# Design review of a nanobody against Methanoculleus PBS lyase

Target, PBS lyase from Methanoculleus: MPTIDEIDTMRDARDVDGLIRALADPDEFVRSQAALSLGTLADPRAEEPLARVKSEDPSASVREAAATAHRWVVGRLREIEATR

Starting nanobody: QVQLVESGGGLVQAGASLRLSCAASGSLLSSGINFMGWYRQAPGKQRELVAAINASGSSTNYADSVKGRFTISRDRAKNMVYLQMNSLKPEDTAVYYCNFLAAYAGRIYRSWGQGTQVTVSS

Here is the predicted structure of the unmutated complex.
């Protein structure tokens, strides 16, 4: 099971692909922390994976984290579009 | 920001029980998504998760090495988190850290306590 330090390290390094892979971890706390980390990075690659997790994850806690993170990603993308 | 104060560590014999407490205070305790938990670090080892609990208390997780012996609980009204440690073993010897994580307004806020030493003699 990844430690908090490993998820934090991926976020600090902007390892979006690593964090997306962590969305499939068997441990729901790893999935939640990966989702929130992707939300703070707001990379467009995370939009689809977060949308899927927020609707499909068996854990209500993970679905909540993914929904929050997804809103952050979508909000940032709209913000960028609005600053033409 | 959140401040965490641990208590309840000490020196005990193998087979004994201890209860760790963590008092949280600060402005983000009710904001957004949050988690509390306990981590431990033994000399020469990486810090590892022991137990974690979400804001509502509906979801808990335990390291395999402590399942069936340790129980995490949370008193949301008092902003307390507890770790009941039963059937303690020498390999449970470590500094135990309380951890708080909040996700709010597009940011992650993480806090650690100072740590409390648990020593289990054989």
């Amino acid at each position: 099971m990844p430690t908090i330090d490993e998820i934090d390290t991926m976020r600090d390094a902007r390892d979006v692909d690593g964090l997306i892979r962590a969305l499939a971890d068997p441990d729901e706390f790893v999935r939640s922390q990966a989702a929130l980390s992707l939300g703070t990075l707001a990379d467009p690659r995370a939009e689809e994976p977060l949308a899927r997790v927020k609707s499909e994850d068996p854990s209500a806690s993970v679905r909540e984290a993914a929904a929050t993170a997804h809103r952050w990603v979508v909000g940032r993308l709209r913000e960028i579009e609005a600053t033409r | 920001q959140v401040q965490l104060v641990e208590s309840g560590g000490g020196l005990v014999q193998a087979g004994a029980s201890l209860r760790l407490s963590c008092a949280a205070s600060g402005s983000l305790l009710s904001s957004g998504i949050n988690f509390m938990g306990w981590y431990r670090q033994a000399p020469g080892k990486q810090r590892e998760l022991v137990a974690a609990i979400n804001a509502s208390g509906s979801s808990t997780n335990y390291a395999d090495s402590v399942k069936g012996r340790f129980t995490i609980s949370r008193d949301r009204a008092k902003n307390m988190v507890y770790l009941q440690m039963n059937s303690l073993k020498p390999e449970d010897t470590a500094v135990y850290y309380c951890n708080f994580l909040a996700a709010y307004a597009g940011r992650i806020y993480r806090s650690w306590g100072q740590g409390t030493q648990v020593t289990v003699s054989s």

All structures and outcomes here were predicted by a model, and none was tested experimentally.

## CDR3 beside target W72 and L36

The first mutant carried Y104H in the binder's CDR3 (numbering is sequential along each chain), where the tyrosine had only grazed target W72. The modelled interaction stayed about the same. Histidine made equally slight contact, and the starting design remained the current lead.

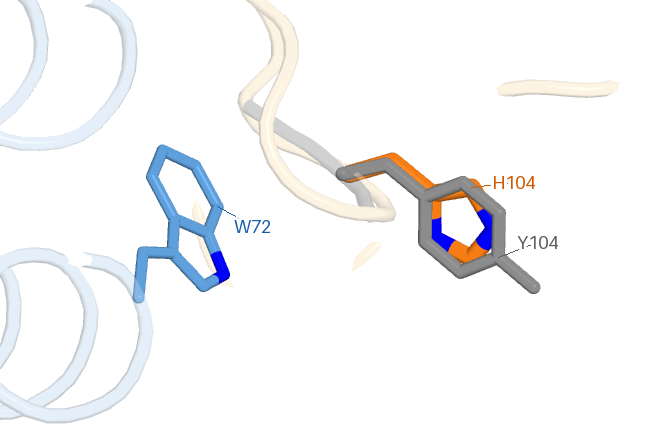
Binder edit Y104H beside target W72, with the old side chain in gray, the new one in orange and the target in blue. Each close-up shows one of several predicted models, with close polar atoms joined by dashes; the discussion ignores those that don't recur across predictions.

I108F replaced a binder isoleucine that lay against target R11, L36 and T40. Predicted strength hardly moved, and the edit was set aside. Phenylalanine met the same residues, suggesting that this spot had room for a ring but no need of one.

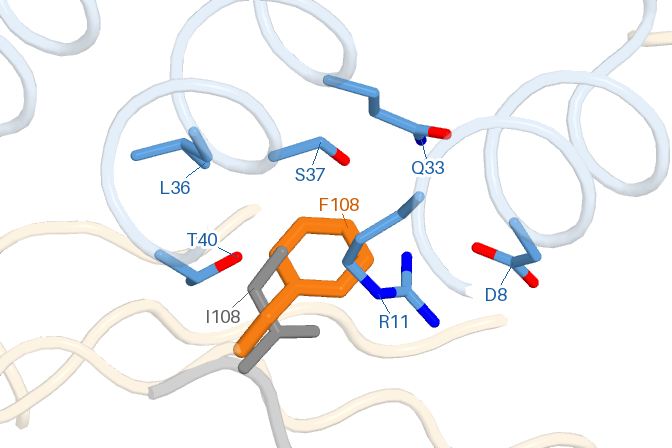
Binder edit I108F among target R11, L36, T40 and their neighbors.

Y104F removed the hydroxyl from the binder tyrosine at the edge of target W72. This left the modelled interaction essentially unchanged and was not kept. Phenylalanine also just brushed W72, so the choice of ring here seemed to matter little.

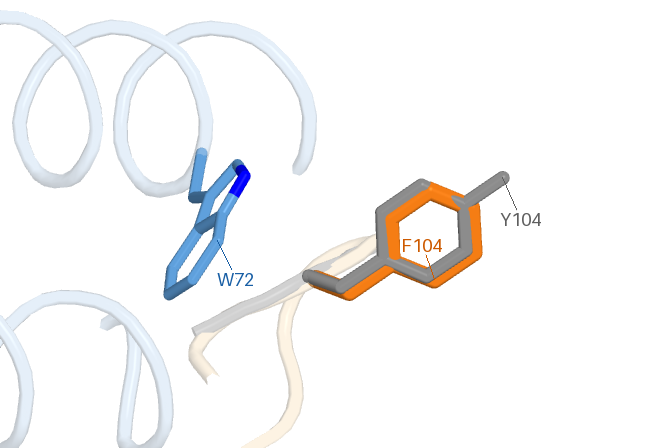
Binder edit Y104F next to target W72.

L101F enlarged a CDR3 leucine that scarcely reached target L36. The modelled interaction became stronger, and this mutant became the current lead. F101 rested against target Q33 and L36, while binder F35 also gained contact with Q33. The larger ring probably filled space along the target helix that leucine had left open.

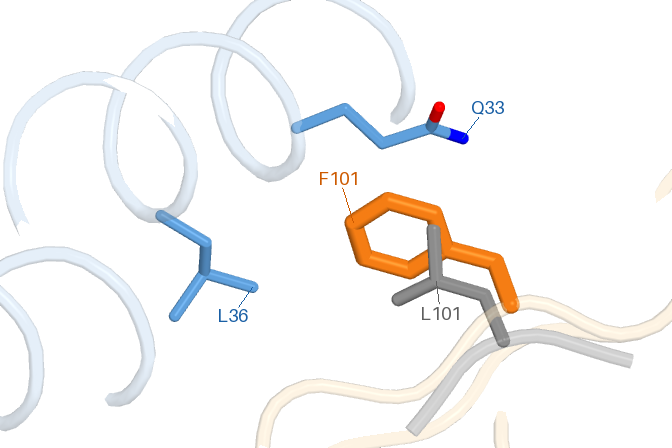
Binder edit L101F facing target Q33 and L36.

## The CDR loops across the target helices

One mutant combined T60H, at a CDR2 residue barely in contact with target F29, and A103Y, at a CDR3 alanine seated on target L36 and W72. The modelled interaction was far weaker, and both edits were dropped. The binder could no longer be placed with confidence. A rigid tyrosine ring may have crowded the site, but neither edit was tested alone.

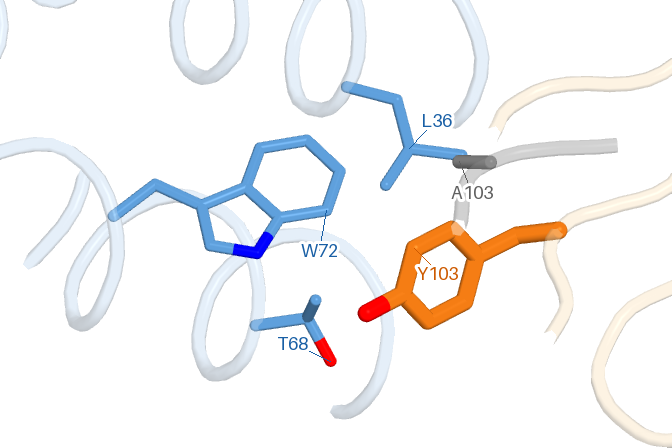
Binder edit A103Y near target L36, T68 and W72.

I33P and A103G came together. Binder I33, in CDR1, had covered target L36, E64, A65 and T68, while A103 sat on L36 and W72. Predicted strength was about level with the current lead, which stayed in place. Proline kept the isoleucine's partners, whereas glycine hardly reached the alanine's. Binder N54 gained a hydrogen bond to target S61, but binder F35 and R110 lost their packing on target Q33 and D8, respectively. Gains and losses may have cancelled.

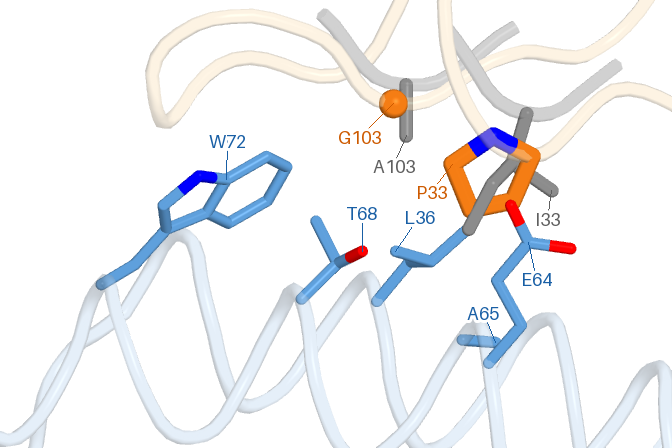
Binder edits I33P and A103G with target L36, E64, A65, T68 and W72.

F101M and R110S changed two CDR3 residues. F101 had rested on target Q33 and L36. R110 had lain against target I4 and D8, forming a salt bridge with D8 and a hydrogen bond to Q33, close to the like charge of target R11. The pair weakened the modelled interaction greatly and was discarded. No reliable pose emerged. Losing both the ring and the charge pairing was a plausible cause, though their shares could not be separated.

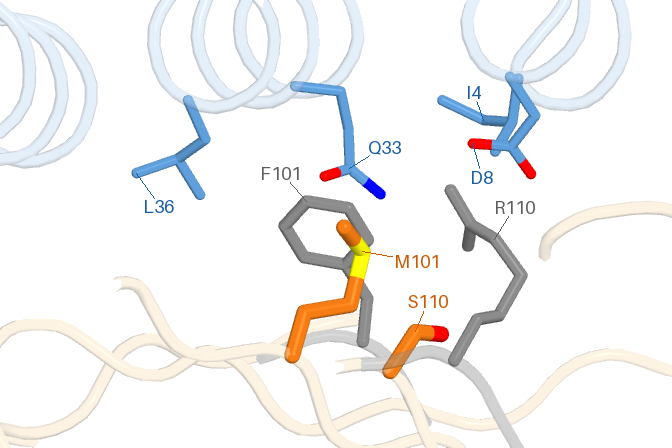
Binder edits F101M and R110S with target I4, D8, Q33 and L36.

## CDR3 from target W72 to D8 and R11

A105P put proline in place of a binder alanine that lightly touched target W72. The modelled interaction got weaker, so alanine stayed. Proline settled against W72 and binder L49 reached target F29, but binder I33 lost target A65, and binder F35 lost target S32 and Q33. The stiffer loop may have shifted the whole binder, gaining local contact at the expense of CDR1.

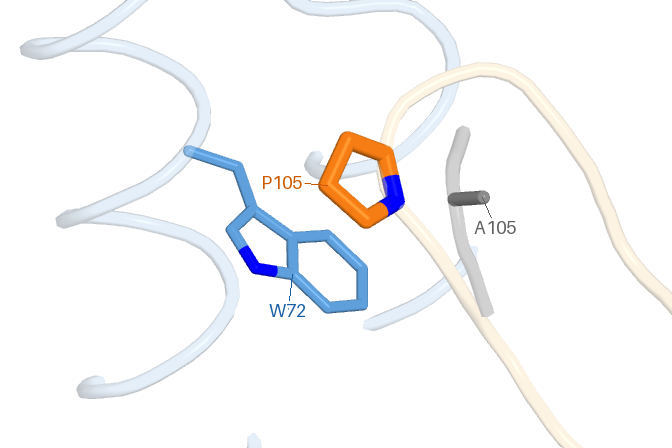
Binder edit A105P beside target W72, with the old binder laid onto the new pose.

A103M lengthened the binder side chain lying on target L36 and W72. There was no appreciable change in predicted strength, and the edit was not adopted. Methionine additionally reached target G39 and T40, and the backbone of binder G106 formed a hydrogen bond to T40. A flexible chain apparently fitted here, although the contacts did not explain why it brought no benefit.

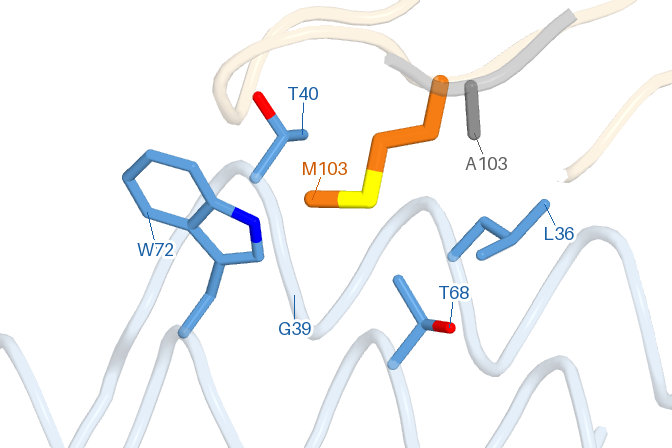
Binder edit A103M among target L36, G39, T40, T68 and W72.

R110N on its own replaced the binder arginine that paired with target D8 and also contacted I4 and Q33. The result was a weaker modelled interaction, and arginine was retained. Asparagine barely reached D8. Short and neutral, it probably could replace neither the salt bridge nor the packing of arginine's long side chain.

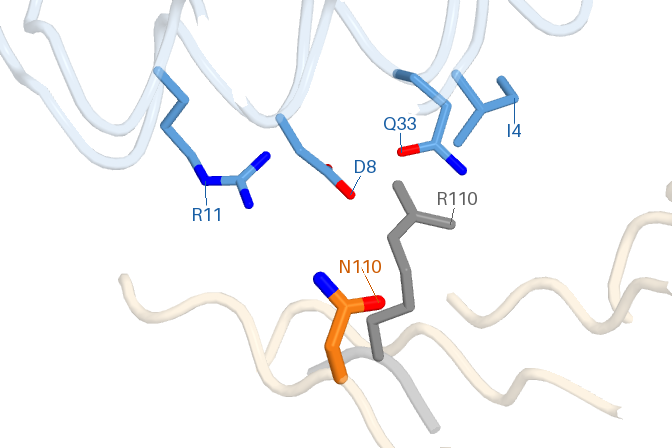
Binder edit R110N with target I4, D8, R11 and Q33.

G106P and I108V were made together. Binder G106 had skimmed target T40 and W72, and I108 had lain against target R11, L36 and T40. The modelled interaction strengthened, and both edits joined F101 in the current lead. The backbone of P106 formed a hydrogen bond to target R11, V108 kept R11 and T40 but lost L36, and binder A105 closed onto target W72. Proline may have steadied a favorable loop shape, but the gain could not be assigned to either edit.

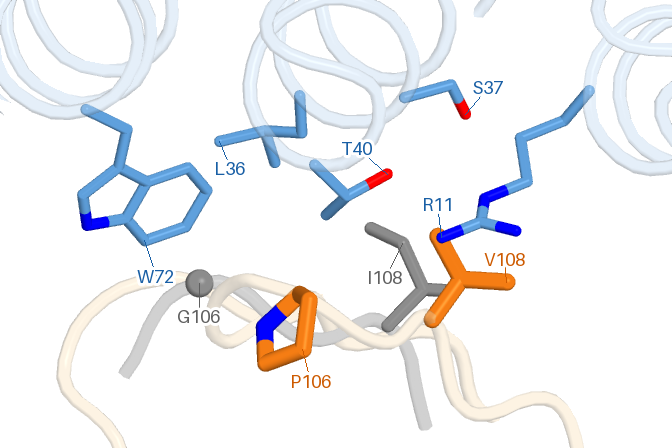
Binder edits G106P and I108V with target R11, L36, S37, T40 and W72.

## Around target F29 and I4

F35I exchanged a CDR1 ring that contacted target F29, S32, Q33 and L36 for a branched side chain. The modelled interaction held roughly steady, and the current lead was unchanged. Isoleucine kept only F29 and Q33, suggesting that a smaller hydrophobic residue could supply the packing that mattered.

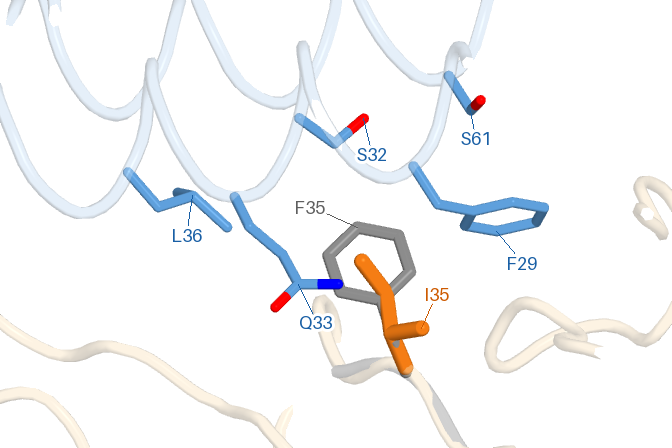
Binder edit F35I facing target F29, S32, Q33 and L36.

T60I and N99V replaced two polar binder residues at the fringe of the contact, T60 by target E28 and F29, and N99 by target I4. Predicted strength fell sharply, and neither edit was carried forward. The model found no dependable placement for the binder. Such slight original contacts did not explain the loss, though either residue may have supported the binder's own structure. Both mutants that altered T60 fared badly, but each carried a second edit.

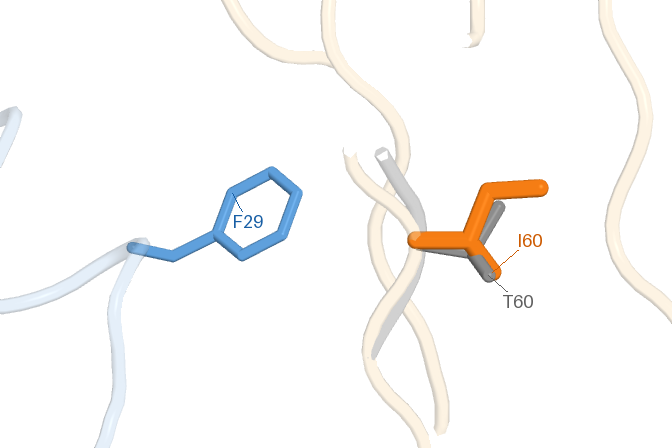
Binder edit T60I near target F29, with the mutant laid onto the earlier design's pose.

## The loops over target L36 and F29

A103G, now alone, removed the binder methyl group that sat on target L36 and W72. This gave a stronger modelled interaction, and the mutant took over as the current lead. Glycine itself made little contact, but binder V108 now reached L36 and W72, and the backbone hydrogen bond of P106 moved from target R11 to T40. The extra room or flexibility probably let the loop settle differently. The same edit had brought no gain alongside I33P, so its benefit may have depended on P106 and V108.

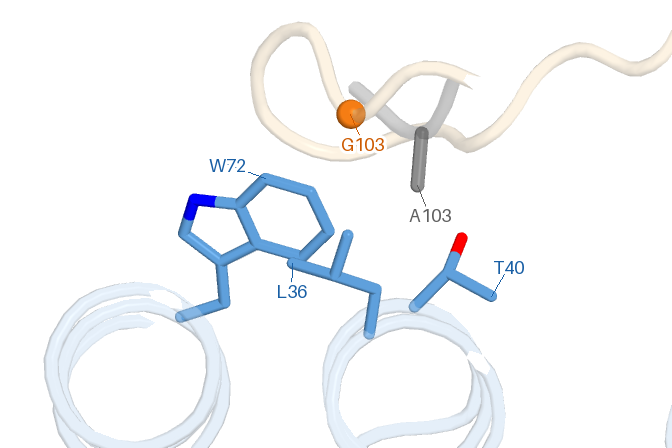
Binder edit A103G with target L36, T40 and W72.

G103D placed aspartate where the binder glycine had just grazed target L36 and W72. The modelled interaction became much weaker, and glycine stayed. There was no trustworthy pose to inspect. A likely reason was the cost of burying a charge against these hydrophobic residues, where nonpolar alanine and methionine had been tolerated.

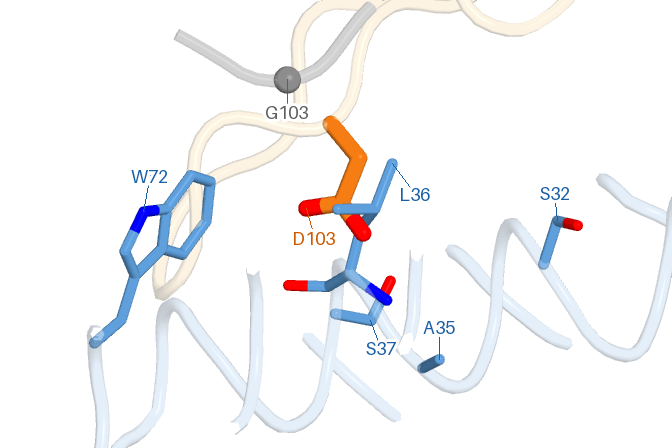
Binder edit G103D near target L36, W72 and neighboring residues, with the mutant laid onto the earlier design's pose.

I33P was tried alone, at a binder isoleucine that by then rested on target E64 and T68. It made little difference to predicted strength and was left out. Proline kept both contacts and added target L36, so either nonpolar residue seemed adequate for this surface.

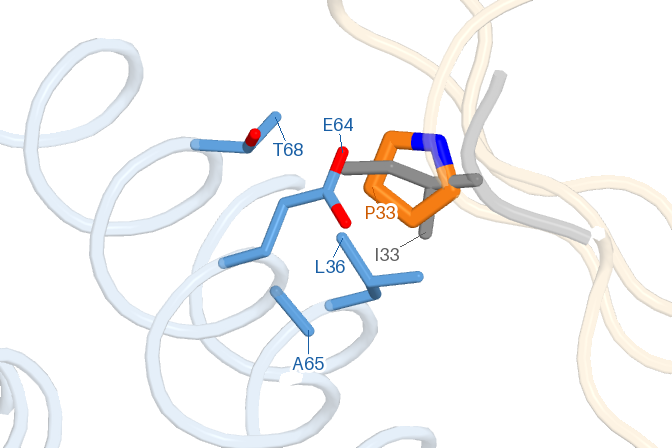
Binder edit I33P with target L36, E64, A65 and T68.

I53V shortened a CDR2 residue in marginal contact with target F29. The modelled interaction was about as strong as before, and isoleucine was kept. Valine was equally peripheral, consistent with a position that contributed little directly.

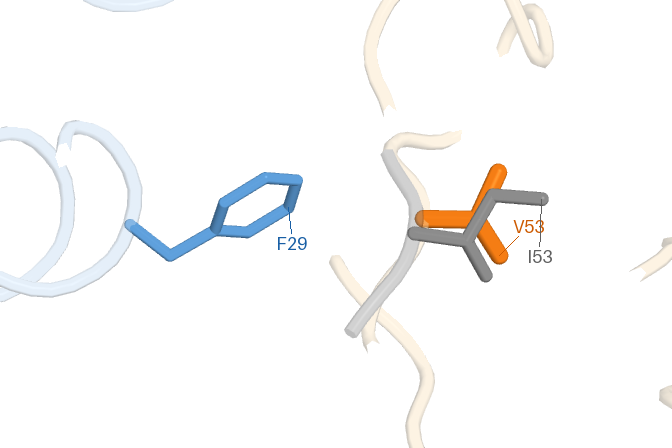
Binder edit I53V beside target F29.

## The whole interface

The best design carried L101F, A103G, G106P and I108V. Its modelled interaction was far stronger than that of the starting nanobody, and its interface was predicted with moderate confidence.

Final nanobody: QVQLVESGGGLVQAGASLRLSCAASGSLLSSGINFMGWYRQAPGKQRELVAAINASGSSTNYADSVKGRFTISRDRAKNMVYLQMNSLKPEDTAVYYCNFFAGYAPRVYRSWGQGTQVTVSS

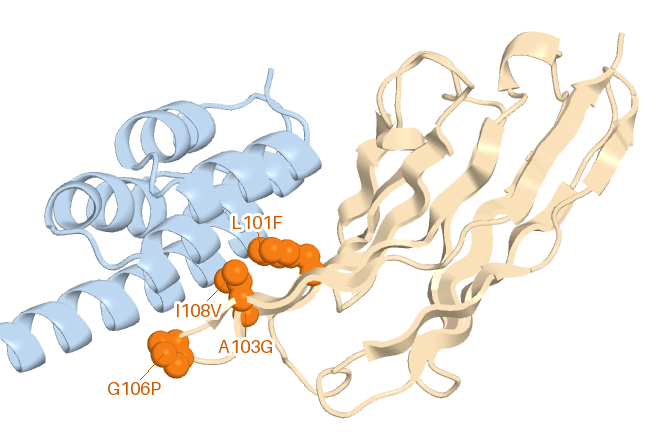
The final complex, with the target in pale blue, the binder in pale orange and the side chains that differ from the start as orange spheres.

The predictions favored a binder whose CDR3 covered target Q33, L36, T40 and W72 with nonpolar groups. That meant an aromatic ring at 101, glycine at 103 in the company of P106 and V108, and alanine at 105. Position 110 favored a long, positive side chain to pair with target D8.

The rest of the interface persisted from the start. Hydrophobic residues at binder 33 and 35 lay on target E64 and T68 and on target F29, respectively, with some freedom of shape. Binder Y39 and W112 rested on target I4 in the final model, R47 paired with target D5, A52 and N61 met target F29, and S59 and N61 formed hydrogen bonds to target E28 and D27. These last six positions were never varied, so their importance rested on the predicted structure alone.

The predictions disfavored aspartate at binder 103, proline at 105 and a short neutral residue at 110. They also argued for caution with T60H, T60I, N99V, F101M and A103Y, which were seen only in double mutants with much weaker modelled interactions.